The target is a DUF86 domain-containing protein from Epsilonproteobacteria. Its site consists of a strand near the N-terminus and the helices beside it.

Target sequence: MLLKTIFYMLERDNSLYVVDIFIACDKISRYTKRFNNAQDFLYSELEWDATIRELEIIGEATNSLLKSNAVDAKYRRIVDFRNQIIHGYFGVDENIVWDIVTKKLDLYLYDLRSLSINLSDAIELAKIENSKNKNILSLLNNLEKMSKENN

Starting 92-residue minibinder: DPNDPNDIYAIAVELPDGDYQVVHYRFVGDGIEVVNSYAATPKQLARIVELGDNGERAREVLENASPNQKAQLRAAEDAALARILEEKRRAQ

Predicted complex (target, then binder):
Amino acid sequence: MLLKTIFYMLERDNSLYVVDIFIACDKISRYTKRFNNAQDFLYSELEWDATIRELEIIGEATNSLLKSNAVDAKYRRIVDFRNQIIHGYFGVDENIVWDIVTKKLDLYLYDLRSLSINLSDAIELAKIENSKNKNILSLLNNLEKMSKENN
Amino acid sequence: DPNDPNDIYAIAVELPDGDYQVVHYRFVGDGIEVVNSYAATPKQLARIVELGDNGERAREVLENASPNQKAQLRAAEDAALARILEEKRRAQ
């Protein structure tokens, strides 16, 4: 039987960037839950490295939202902090990363939830992309419920 | 627009069991970068295609891709298929 190849394009828009940020923040929350201080988090190695990768995803999506003026310019700080951490320009300051992941991201998610952006299609796509990941599906179901209650 | 790094394209490769491996990619210079790969049922794939832009624009972009971009895409298709077939064999 010949393999069937189907081609399509998924144009990225702000709804996809917002959902990406919610997923990345959910992962970070689970990675950091067991730590009580920045130093233990820094030396965890796996959770630290995984969190840094998710911060890269958040920074890229945030940069796109900033370019379209979808979020307040103050969120450029998240992009700038991620760049400082990743490139090692000033070395790793675990207290700054800890503050971001334990405090700043929650405030950011609150603001993202208040945007007038229809997330329905982006959430549905994300559910398909993550159909084997119960944690991400739970996040997406909750996000979908909150989006419908605000509409 | 293949020159926009935020535009994501996809291929779906039919697997022997009737499910699909969906590979998301973008164009980077004279090549491509795979950005995600996941399994989907026929029903899920139909919904993904419905949510995407799979019309003449996507086909036109693929037709105009460079020979190297087409070769890298073919290699990504083959790699995704081989990996999934190996994973299914090991699960049996």

All structures and binding effects described here were predicted by computation, and none was measured. Each mutant was compared with the parent sequence, meaning the best design up to that point.

The first mutant, Y38F+V49L, changed binder residues that touched target Glu129 and Tyr8, respectively. It was predicted to boost binding and became the parent sequence. Phe38 stayed against Glu129, Leu49 additionally reached target Ile6, and the binder's second strand gained contacts with Ile6 and Tyr8. Fuller hydrophobic packing may have helped, though the replacements were not separated here.

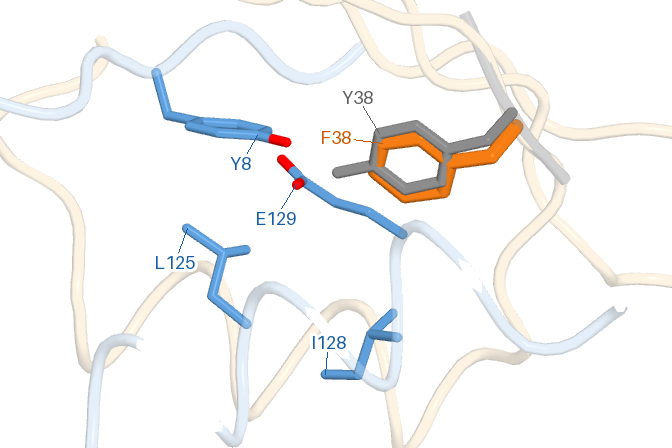
Y38F near target Tyr8 and Glu129, with the old side chain gray, the new one orange and target residues blue. Each close-up shows one of several predicted models, with close polar atoms joined by dashes; a bond that most other predictions lack is treated as absent in the text.

A12W+F38R altered binder Ala12, whose backbone paired with target Ile6, and Phe38, which lay against target Glu129. The predicted effect was strongly negative. No reliable bound arrangement emerged, so crowding of the paired strands by tryptophan was only a possibility.

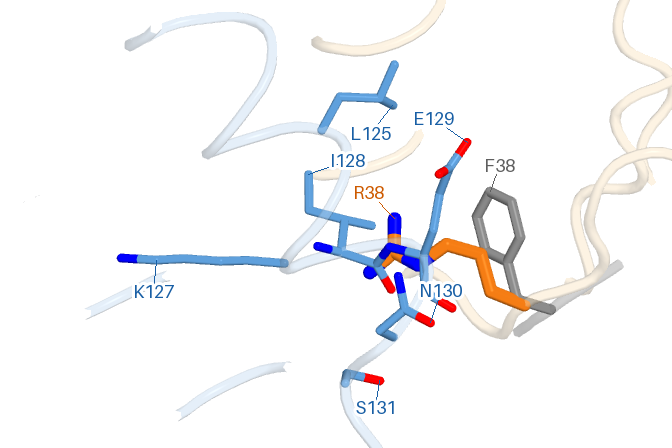
F38R overlaid on the parent's pose, near target Ile128 and Glu129.

I48R+G55F replaced binder Ile48, nestled among target Tyr8, Leu125 and Ile128, and Gly55, which grazed target Phe7 and Tyr8. The pair was predicted to diminish binding sharply. The complex could not be modelled with confidence; either a charge in a hydrophobic cluster or a ring in glycine's small space could have been responsible.

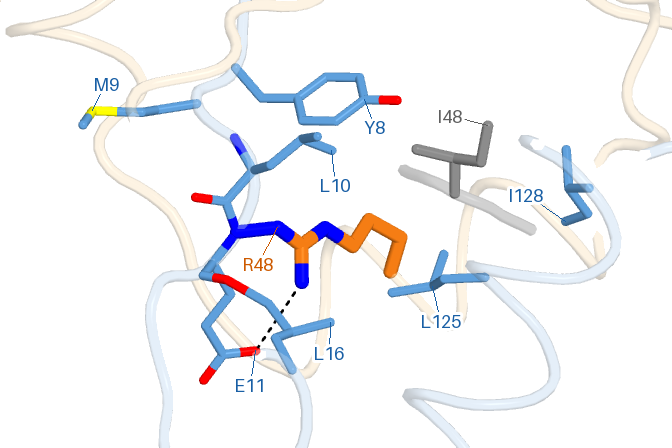
I48R among target Tyr8, Leu125 and Ile128.

In F38A+L51M, the binder's original phenylalanine touched target Glu129, and its leucine touched target Asp121 and Leu125. Predicted binding fell steeply. The binder's placement was uncertain, but losing a ring and introducing a more flexible side chain might have loosened its fit against the target helix.

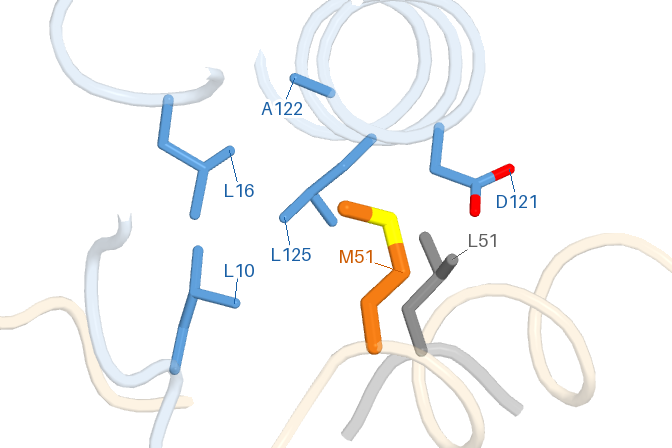
L51M beside target Asp121 and Leu125.

N6W+Y20G changed binder loop residue Asn6, which touched target Arg12 and hydrogen-bonded to target Ser64, and second-strand Tyr20, which rested on target Ile6. The predicted effect was about neutral, and the parent sequence stayed. Trp6 lay along target Met9, Leu10 and Glu11, and its neighbors gained backbone hydrogen bonds, while Gly20 made no lasting contact. Gains and losses may have cancelled.

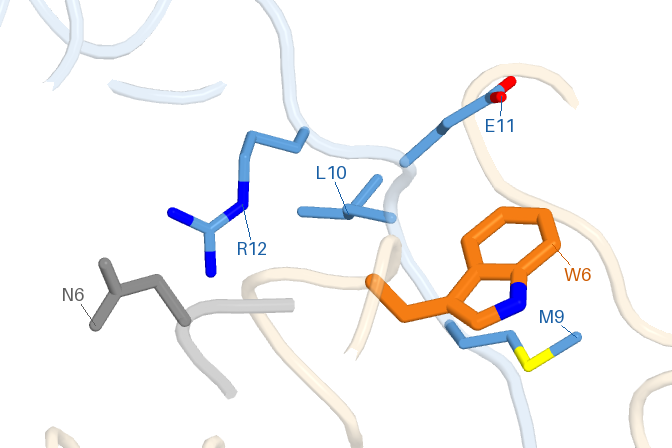
N6W near target Met9 through Arg12, with the parent overlaid on the mutant's pose.

Y20W enlarged the binder ring resting on target Ile6. This replacement was predicted to boost binding and was kept. Trp20 touched both Lys4 and Ile6 of the target, suggesting that the broader indole covered this face of the strand better.

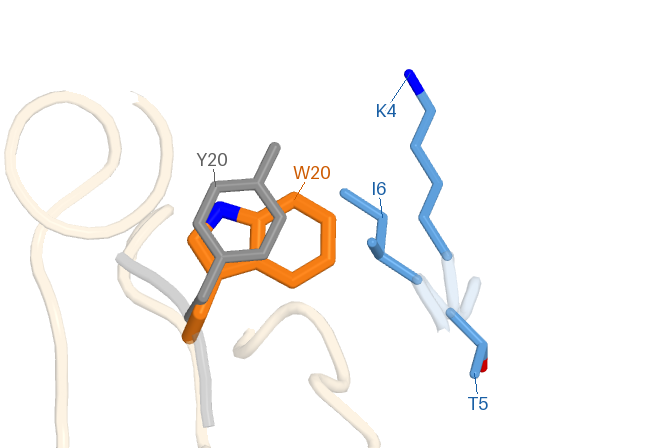
Y20W beside target Lys4, Thr5 and Ile6.

Y9Q+A58R replaced binder Tyr9, against target Met9, and second-helix Ala58, against target Phe7 and Tyr8. A large negative effect was predicted, with no dependable model of the complex. Arginine may have been too big for alanine's niche, or glutamine a poorer partner for methionine.

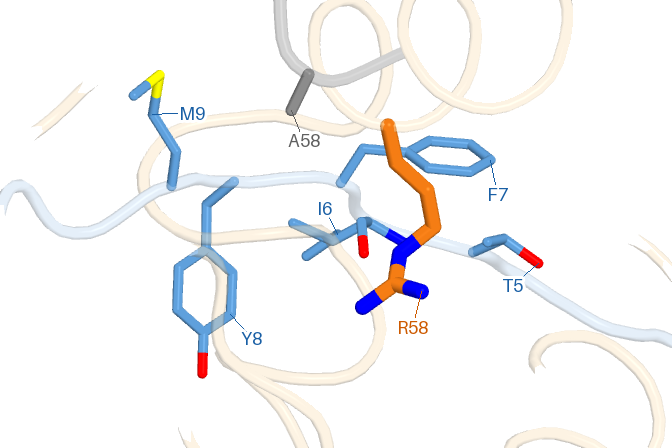
A58R overlaid on the parent's pose, near target Phe7 and Tyr8.

Q44E+R59A involved two binder helices, where Gln44 touched target Ile128 and Arg59 touched target Phe7. The predicted effect was positive, and both replacements entered the parent sequence. Each new residue kept the same partner, while binder Asn36 gained a hydrogen bond to target Glu129. The local contacts did not explain the gain.

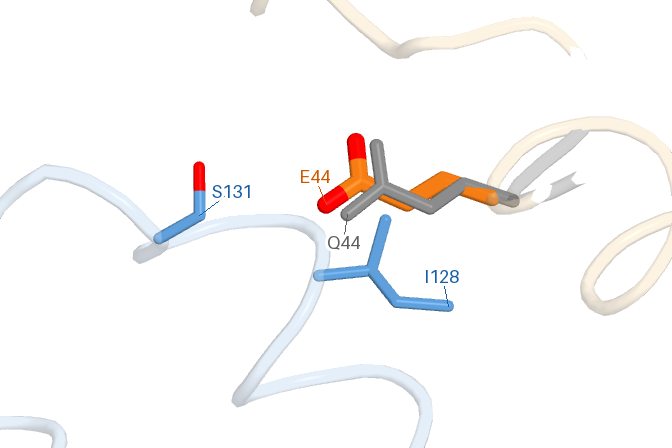
Q44E near target Ile128 and Ser131.

D53K reversed the charge of a binder loop residue that met target Met9 through packing and a backbone hydrogen bond. Predicted binding was essentially unchanged, and the mutant was set aside. Lys53 kept the backbone bond and formed a salt bridge with target Glu11, but its packing against Met9 was lost. The cost of stripping water from the charges may also have offset their attraction.

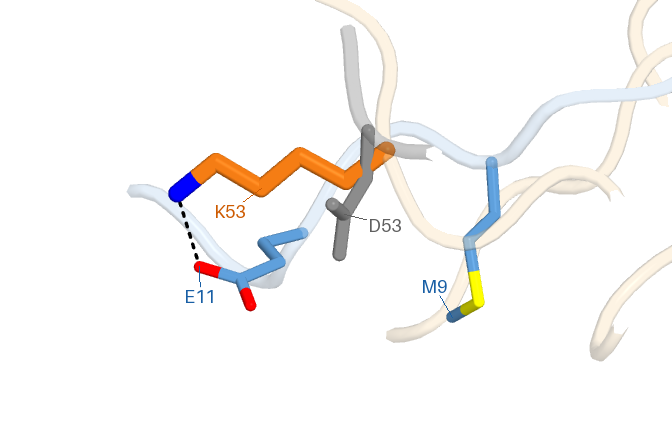
D53K beside target Met9 and Glu11.

E44Q restored the amide at the binder position touching target Ile128. It was predicted to diminish binding. The Ile128 contact persisted, but the bond between binder Asn36 and target Glu129 disappeared. This single replacement supported a role for Glu44, perhaps through its charge.

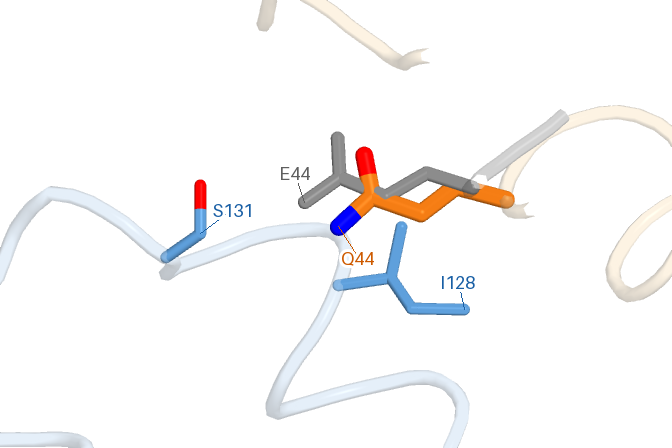
E44Q near target Ile128 and Ser131.

E14D+L15I lay late in the binder's first strand, where Glu14 paired with and leaned against target Lys4, and Leu15 brushed target Leu3. The predicted effect was strongly negative, leaving no trustworthy bound structure. Aspartate is shorter and less suited to strands than glutamate and might have frayed the pairing, though isoleucine could also have contributed.

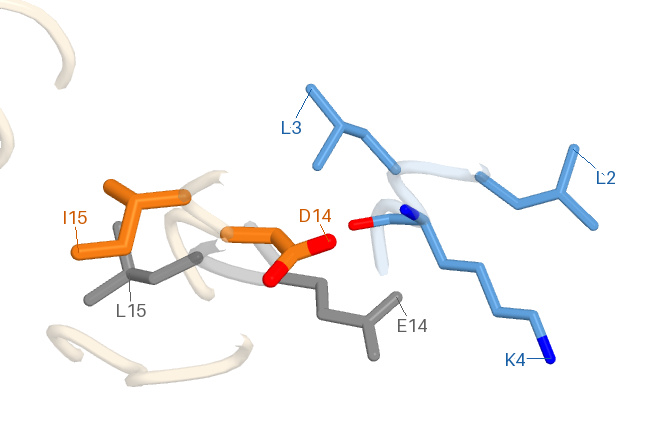
E14D+L15I overlaid on the parent's pose, near target Leu2, Leu3 and Lys4.

D7I+D53K+A59R replaced two binder aspartates that contacted target Met9, plus the alanine against target Phe7. The combination was predicted to boost binding and was carried forward. Ile7 and Lys53 both packed against Met9, Lys53 bridged to target Glu11, and Arg59 touched Phe7, although binder Asn36 lost its bond to the target. Since D53K alone had been neutral, a nonpolar neighbor for Met9 at position 7 was a plausible contributor, but it was never isolated.

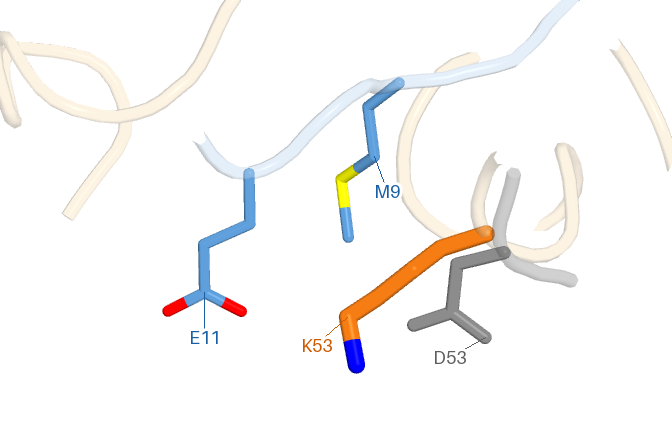
D53K with target Met9 and Glu11.

A12W, this time alone, changed the binder alanine paired with target Ile6. It was predicted to diminish binding greatly. Trp12 kept the backbone bond and touched target Ile6 and Phe7, but binder Glu14 lost its hold on target Lys4, and binder Ile48 left target Leu125. The bulky ring probably pushed other parts of the interface apart.

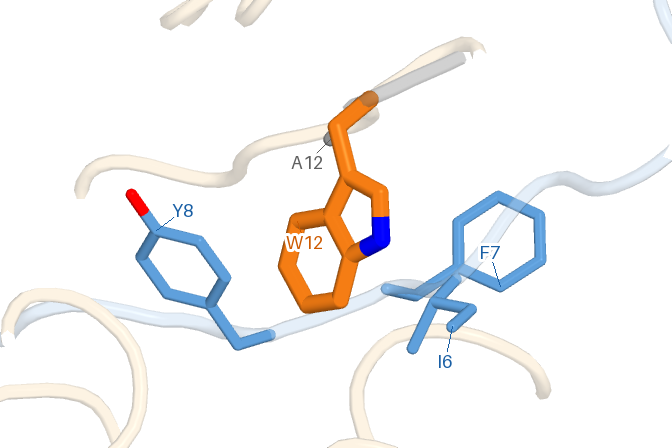
A12W beside target Ile6, Phe7 and Tyr8.

L49V shortened the binder side chain spanning target Ile6 and Tyr8. The predicted effect was roughly neutral, so leucine stayed. Val49 touched only Tyr8. The Ile6 contact appeared dispensable here, possibly because binder Trp20 also covered that residue.

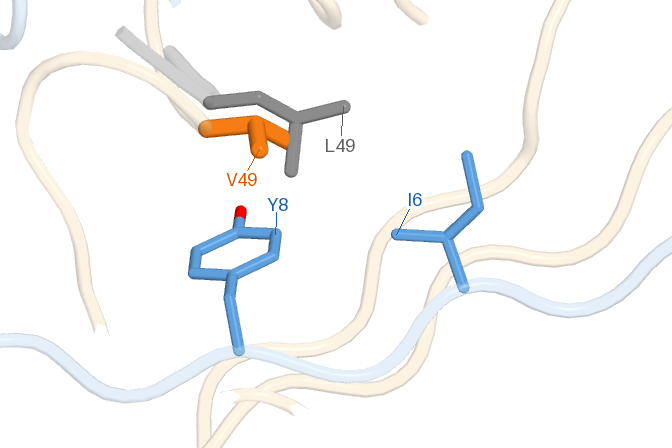
L49V beside target Ile6 and Tyr8.

I8E replaced a binder strand residue that paired with target Leu10 and lay against target Arg12. The predicted effect was negative. Glu8 kept both contacts and added a salt bridge to Arg12, while binder Lys53 lost its packing with target Glu11. Isoleucine's nonpolar surface and preference for strands may have been worth more than the charge pair.

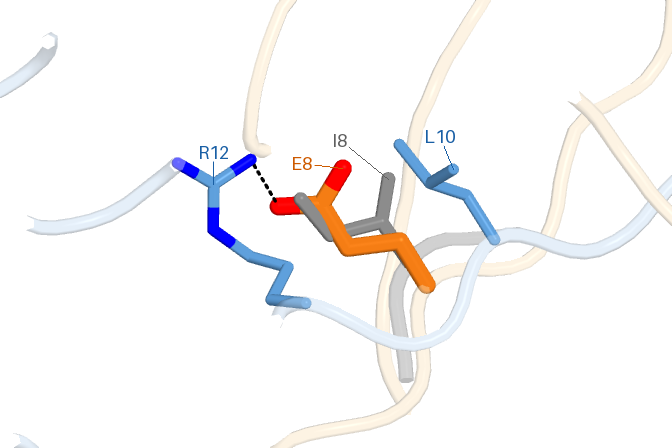
I8E beside target Leu10 and Arg12.

The best design overall was the D7I+D53K+A59R mutant, which differed from the start by D7I+Y20W+Y38F+Q44E+V49L+D53K. It was predicted to bind far better than the starting design, with a confidently modelled interface.

Its sequence: DPNDPNIIYAIAVELPDGDWQVVHYRFVGDGIEVVNSFAATPKELARILELGKNGERAREVLENASPNQKAQLRAAEDAALARILEEKRRAQ

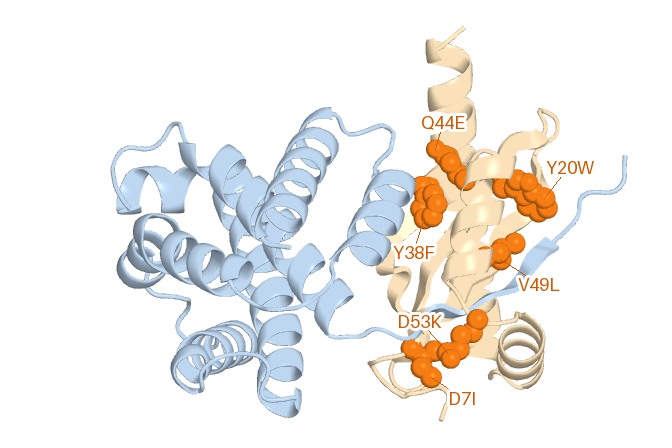
The whole final complex, with the target pale blue, the binder pale orange and side chains that differ from the start as orange spheres.

For this target, the predictions favored a binder strand whose positions 8, 10, 12 and 14 paired with the backbone of target Leu10, Tyr8, Ile6 and Lys4. Isoleucine was preferred to glutamate at binder position 8, alanine to tryptophan at 12, tryptophan to tyrosine at 20, and glutamate to glutamine at 44. The best design also carried hydrophobic residues at 7, 38, 48 and 51, while position 49 accepted leucine or valine.

The clearest thing to avoid was bulk at binder position 12. Paired replacements also argued for caution in changing binder Tyr9, Glu14, Leu15, Ile48 or Leu51, removing the ring at 38, or enlarging Gly55 or Ala58, although individual blame remained unresolved. New salt bridges to target Glu11 or Arg12 brought no predicted gain on their own.